# Side-chain changes in a minibinder for a Bacteroidota winged helix-turn-helix regulator

This site on a winged helix-turn-helix transcriptional regulator from Bacteroidota posed two chemical problems side by side. A helical face mixed hydrophobic side chains with polar and charged ones, while an adjoining strand exposed backbone groups that needed hydrogen-bond partners. A 77-residue minibinder had to accommodate both. All structures and binding effects described here were predicted by computer, and none was measured in a laboratory.

Target sequence, possibly one domain of the protein: MKNKLDQVDFNILSILAEDAQTPYTEVAKTLIISPGTVHTRIKKMREMGLILGASLNLDYTVMGWNFTAFLGIYLTKITLYKQVIENLIKIREVVKVHHVTGKYDIFIKMHTRDSIHYREIYQDAILTVEGIKGVDSFISVEQNLTRHIDLSG

Starting design: SRLRPAEEVVRMVEEQMGPKFAEIIRQFQEAHRNALGPMDNLVEFERADGIISVTVRMRKRGSDNWHSVSMATPDPR

The binder's second helix lay along the target's helical face, from Ser115 to Leu127, and also touched target Phe67. Its third strand ran beside the target from Lys133 to Ile139, pairing through the backbone. Each round altered the baseline, meaning the best design up to that point.

## Round 1: N65H+H67I

N65H+H67I came out far behind the baseline in the prediction. On the binder's third strand, Asn65 had rested against target Lys133, while His67 had touched target Gly134 and hydrogen-bonded to the Val135 backbone. The variant could not be placed reliably. Isoleucine has no side-chain group to make that bond, which may have mattered, but the two changes were not separated.

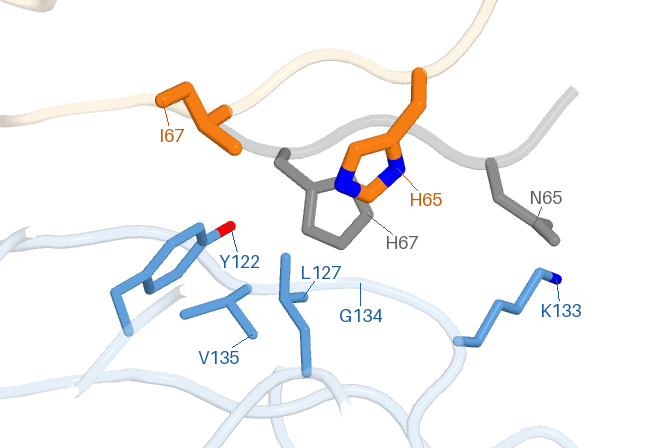
N65H+H67I is shown near target Lys133, Gly134 and Val135, with old side chains in gray, new ones in orange and target residues in blue. Here and below, any dashes link polar atoms that lie close in one sampled model; the discussion ignores those that don't recur across predictions.

## Round 2: A31D+A35T

A31D+A35T produced a large predicted loss. Both alanines sat on the binder's second helix, Ala31 against target Gln123 and Ala35 against target Leu127, and no dependable binding mode emerged without them. Aspartate and threonine both favor helices less than alanine does, and a charge in a close contact can be costly. Either change could have been responsible.

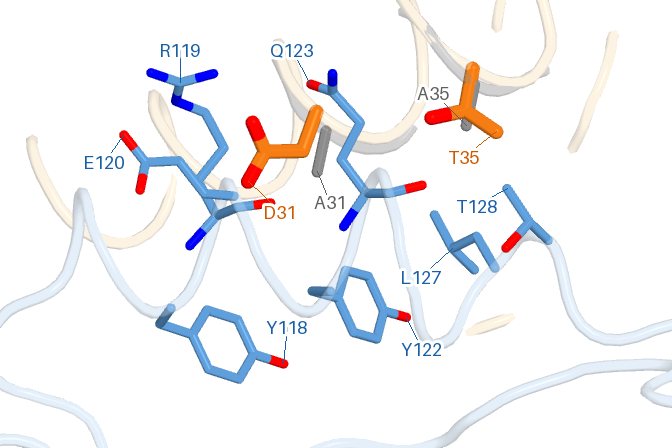
A31D+A35T is laid onto the earlier design's pose, near target Arg119, Tyr122, Gln123 and Leu127.

## Round 3: A31N

A31N alone was far inferior by the score. Replacing the binder's methyl group beside target Gln123 with a larger, neutral side chain left the complex uncertain. An added charge was therefore not needed for a loss here. The likely reading was that the two helices approached too closely to admit much more than alanine.

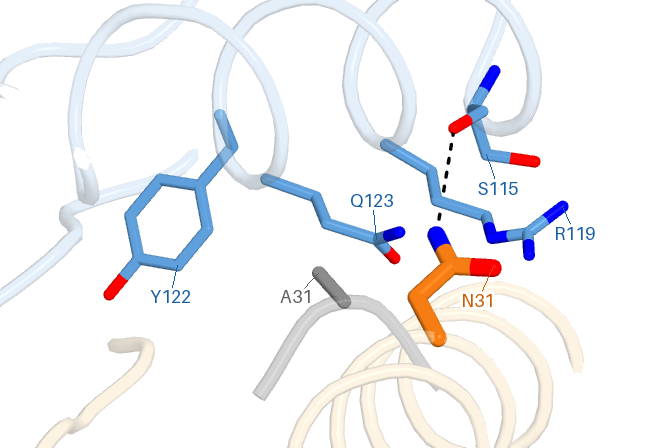
A31N is shown with target Ser115, Arg119, Tyr122 and Gln123.

## Round 4: A31L+A35I

With A31L+A35I, the design fell far behind in the prediction. Larger hydrophobic groups replaced the binder alanines facing target Gln123 and Leu127, and the model found no convincing arrangement. Polar and nonpolar replacements at position 31 had now both accompanied losses, consistent with a size limit, although Ile35 may have contributed.

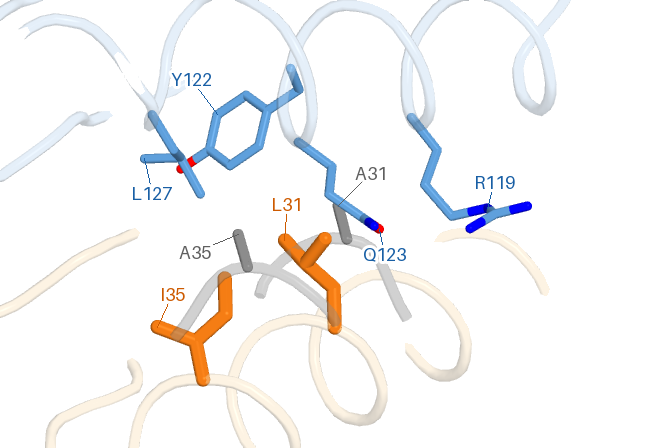
A31L+A35I is shown with target Arg119, Tyr122, Gln123 and Leu127.

## Round 5: Q27W

Q27W brought a large predicted loss. Gln27, on the binder's second helix, had lain against target Ser115, Ile116 and Arg119 and hydrogen-bonded to the arginine. With tryptophan, the binder's placement became unreliable. The rigid indole was plausibly too bulky for a spot that had suited a slim, flexible side chain.

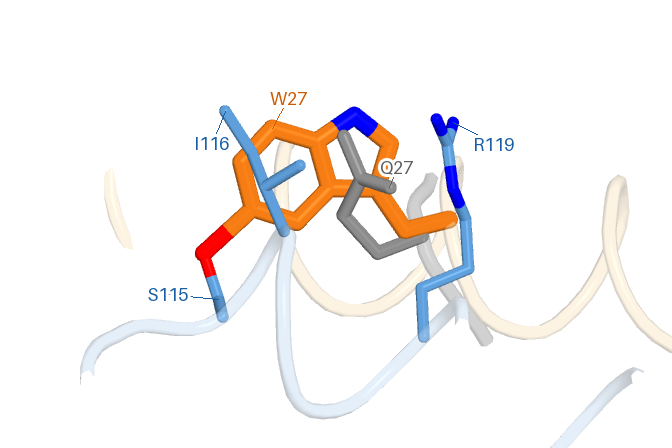
Q27W is shown with target Ser115, Ile116 and Arg119.

## Round 6: R4E+Q27N

R4E+Q27N was about level with the baseline by the score and was not kept. Binder position 4, in a loop, made no lasting target contact with either residue. Asn27 gave up the contact with target Ile116 but hydrogen-bonded to Ser115 as well as Arg119, and binder Glu30 gained a salt bridge to Arg119. The new polar interactions may only have offset the reduced packing.

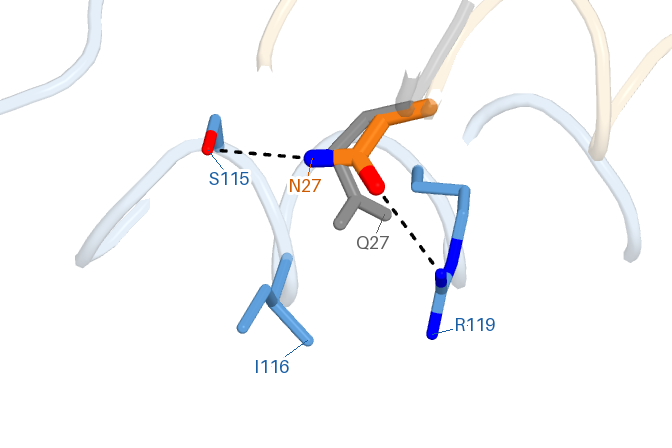
Q27N is shown with target Ser115, Ile116 and Arg119.

## Round 7: E30D+N34F

E30D+N34F came out behind in the prediction. On the binder's second helix, Glu30 had leaned on target Arg119, and Asn34 had both touched and hydrogen-bonded to target Gln123. No trustworthy complex was obtained for the variant. Aspartate has a shorter reach and phenylalanine lacks the amide, so either could have disturbed this polar patch.

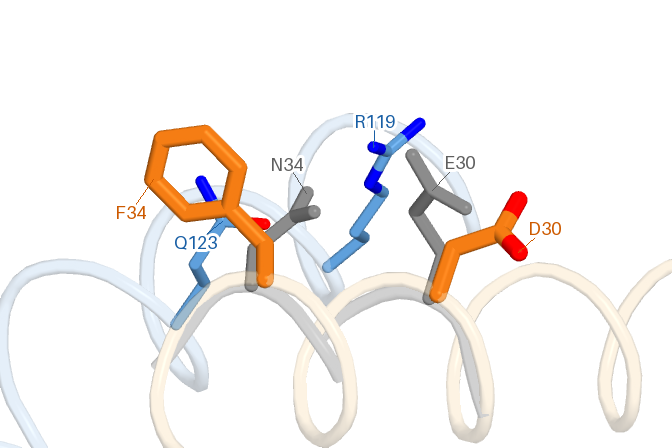
E30D+N34F is shown with target Arg119 and Gln123.

## Round 8: E23D

E23D gave no clear predicted gain or loss, and the baseline stayed. Glu23, on the binder's second helix, had only grazed target Ser115, whereas the shorter aspartate hydrogen-bonded to it. A bond at the edge of an interface competes with water, which might explain why it counted for so little.

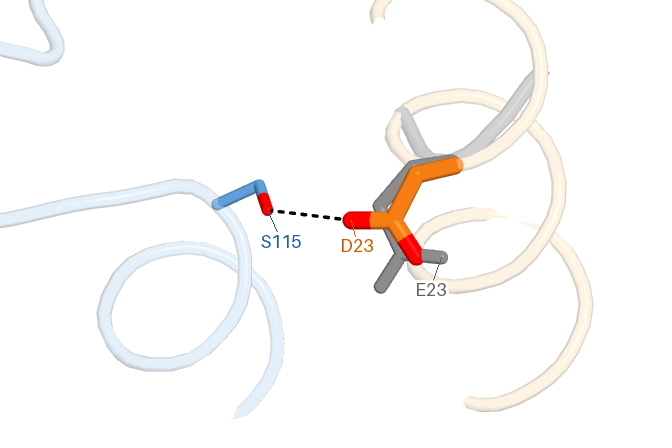
E23D is shown with target Ser115.

## Round 9: F28M+H67Y

F28M+H67Y came out ahead in the prediction and became the baseline. On the binder's helix, Phe28 had contacted target Tyr122, and the more flexible Met28 reached Tyr118 too. On the strand, Tyr67 lost histidine's hydrogen bond to the target Val135 backbone but spread across Leu127, Gly134 and Val135. Binder Val69 lost its contact with target Ser137.

Broader hydrophobic packing was a plausible source of the gain, though neither change could be credited alone. The histidine's hydrogen bond had proved dispensable here, so its loss was at best a partial explanation for round 1.

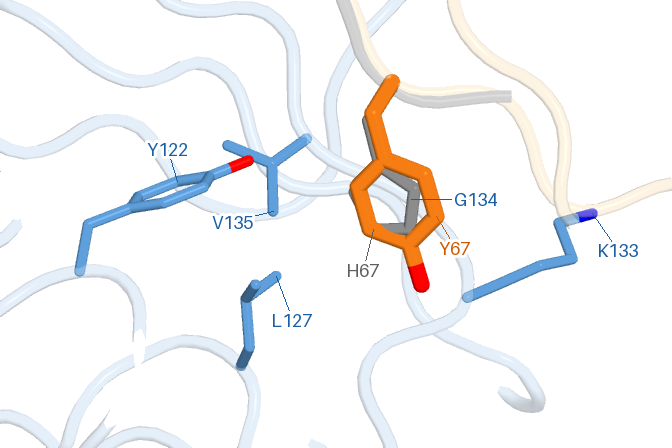
H67Y is shown with target Tyr122, Leu127, Lys133, Gly134 and Val135.

## Round 10: A72K

A72K was inferior to the new baseline by the score. Position 72, on the binder's third strand, made only a marginal contact with target Val141, whether as alanine or as lysine. The contacts offered no explanation for the loss.

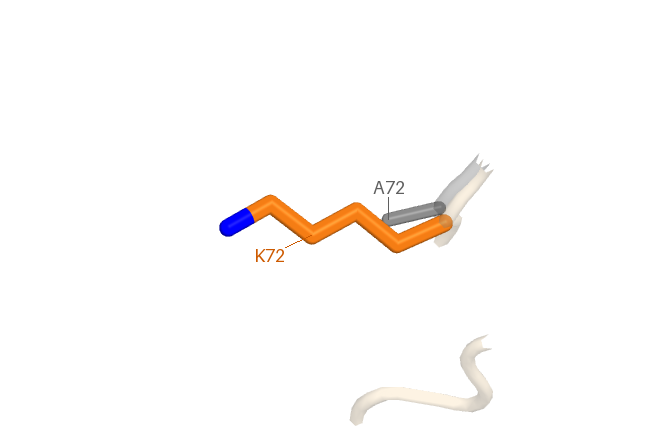
A72K is shown alone, with no target residue close enough to be drawn.

## Round 11: Q27L+S70N

Q27L+S70N yielded a predicted gain and was carried forward. In the baseline, binder Gln27 had been touching only target Arg119, with a hydrogen bond. Leu27 gave up that bond and nestled against Ser115, Ile116 and Arg119, where it could presumably cover the isoleucine and the arginine's hydrocarbon stem.

On the binder's strand, Asn70 preserved serine's backbone pairing with target Ser137 and Ile139 and its contact with Phe138. It added a side-chain hydrogen bond to the Ser137 backbone. Either change, or both, could have supplied the gain.

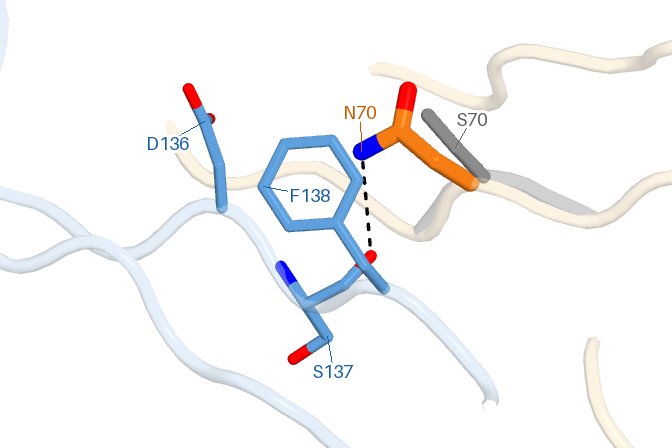
S70N is shown with target Asp136, Ser137 and Phe138.

## Round 12: Y67E+A72V

Y67E+A72V finished far behind in the prediction. Binder Tyr67 had covered target Leu127, Gly134 and Val135, while Ala72 had merely brushed Val141. The variant had no well-defined placement. Trading an aromatic ring for a carboxylate on a nonpolar patch was the likelier cause, but round 10 had shown that position 72 could also matter.

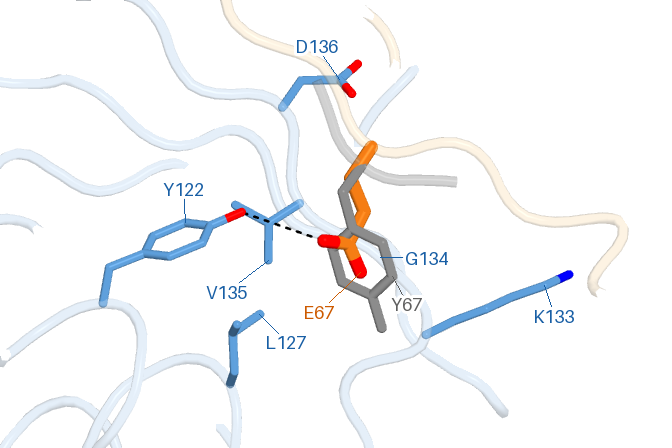
Y67E is shown with target Leu127, Gly134, Val135 and their neighbors.

## Round 13: N65K

N65K led to a predicted loss. Like the asparagine before it, this lysine on the binder's third strand lay against target Lys133. Since the contact persisted, repulsion between the two positive charges was a reasonable, though unproven, explanation.

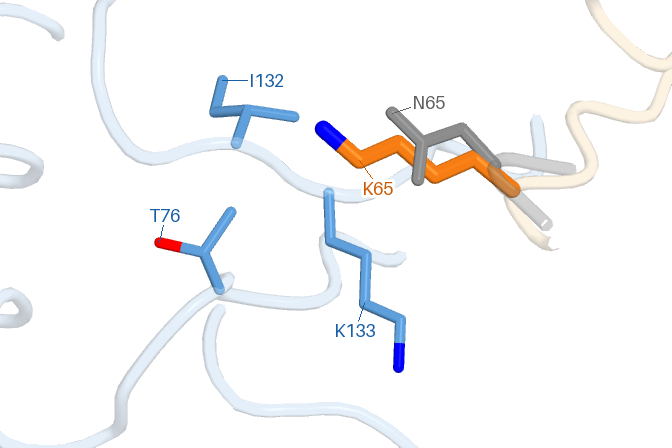
N65K is shown with target Thr76, Ile132 and Lys133.

## Round 14: A35K

A35K was superior by the score and joined the baseline. On the binder's second helix, Ala35 had touched only target Leu127, and Lys35 extended that contact to Gln123. Lysine suits a helix, and its long stem could lie along the target with the charged tip left in water. No salt bridge was seen. Position 35 evidently had room for a longer side chain, which pointed further toward position 31 in rounds 2 and 4.

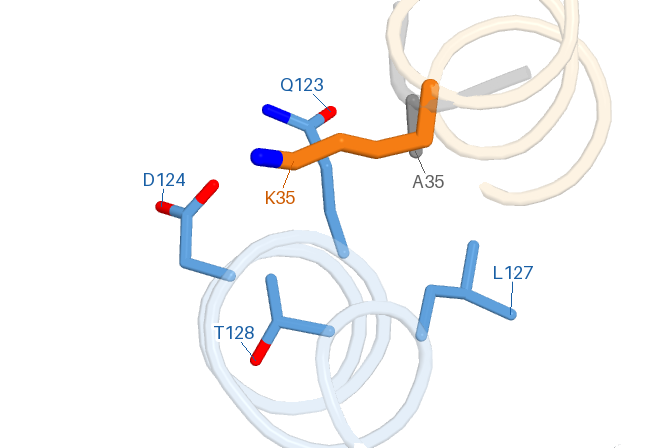
A35K is shown with target Gln123, Asp124, Leu127 and Thr128.

## Round 15: A31T+S68Y

A31T+S68Y was far inferior by the score. Binder Ala31 had by now been enclosed by target Arg119, Tyr122 and Gln123. Binder Ser68 had paired through its backbone with target Val135 and Ser137, and had touched and hydrogen-bonded to Asp136. The variant's docking was unresolved. Threonine may have crowded the helices, and tyrosine may have disrupted the strand pairing, but their effects could not be told apart.

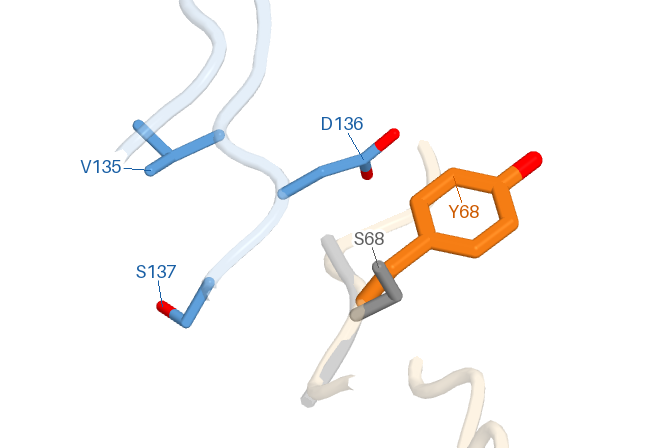
S68Y is shown with target Val135, Asp136 and Ser137.

## Round 16: L27F+K35M

A large predicted loss followed L27F+K35M. On the binder's helix, Leu27 had fitted against target Ser115, Ile116 and Arg119, and Lys35 against Gln123 and Leu127. The model could not settle on a complex. An aromatic ring at position 27 recalled the loss with tryptophan, although removing lysine's polar tip may also have hurt.

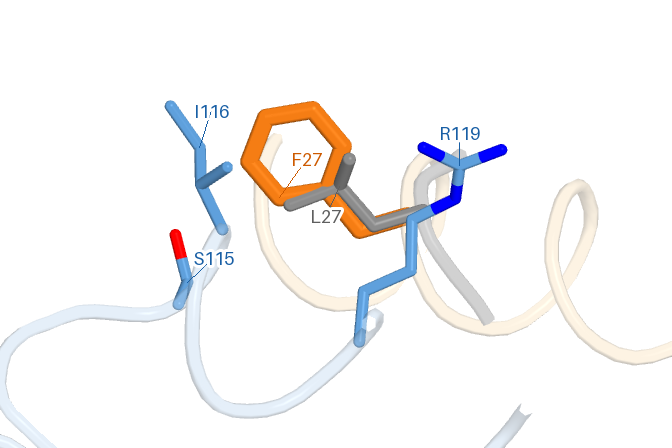
L27F is shown with target Ser115, Ile116 and Arg119.

## Round 17: I24F+L27F

I24F+L27F came out far behind in the prediction. On the binder's helix, Ile24 had touched only target Phe67, whereas Phe24 also reached Ser115, Tyr118 and Ile139. Phe27 kept Ile116 and Arg119, and hydrogen-bonded to the latter through its backbone, but lost Ser115.

Farther along, binder Ala31 lost target Arg119 and Tyr122, and binder Asn34 lost its packing against Gln123. The two rings seemed to have levered the helix out of its close fit, a cost that the added contacts did not repay.

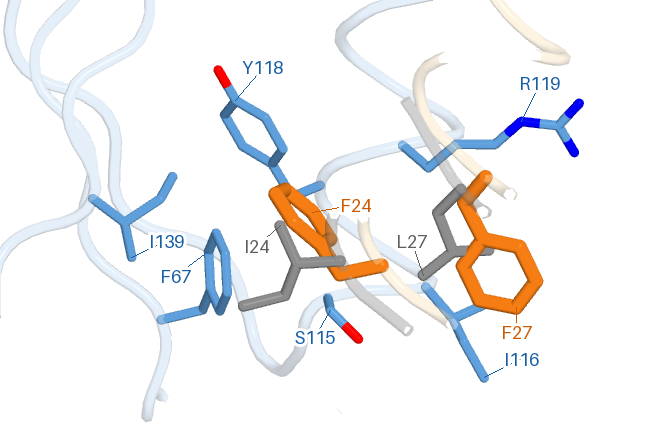
I24F+L27F is shown with target Phe67, Ser115, Ile116, Tyr118, Arg119 and Ile139.

## What the predictions favored at this site

The best design was the baseline from round 14, carrying Q27L+F28M+A35K+H67Y+S70N. It was far superior to the start by the score, and its interface was predicted with confidence.

Final design: SRLRPAEEVVRMVEEQMGPKFAEIIRLMQEAHRNKLGPMDNLVEFERADGIISVTVRMRKRGSDNWYSVNMATPDPR

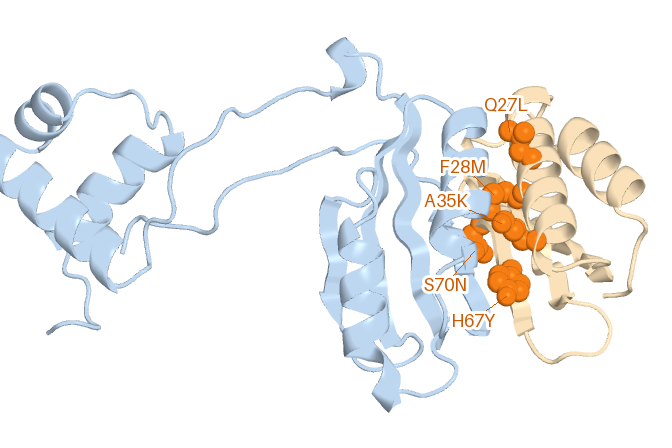
The whole final complex is shown with the target in pale blue, the binder in pale orange and the side chains that differ from the start as orange spheres.

On the binder's helix, the predictions favored medium-sized hydrophobic residues: Ile24 against target Phe67, Leu27 against Ile116 and Arg119, and Met28 against Tyr118 and Tyr122. Binder position 31 appeared to need alanine's small size. Binder His32 and Asn34 supplied hydrogen bonds to target Tyr122 and Gln123, and the long Lys35 suited the surface at Gln123 and Leu127.

On the binder's strand, the favored arrangement paired the backbones of Trp66, Ser68 and Asn70 with target Val135, Ser137 and Ile139. Small polar side chains at 68 and 70 added hydrogen bonds, the aromatic Tyr67 covered the patch around target Leu127, and Met71 met target Ile139. Beside target Lys133, the binder offered neutral Asn65 and a salt bridge from Asp64. Leu27, Met28, Tyr67 and Asn70 arrived in pairs, so their individual worth remained uncertain.

The predictions argued most clearly against enlarging binder Ala31, placing aromatic rings at 27, and putting lysine at 65 or 72. With less certainty, they also disfavored an acid at 67 and bulky rings at 24, 34 or 68.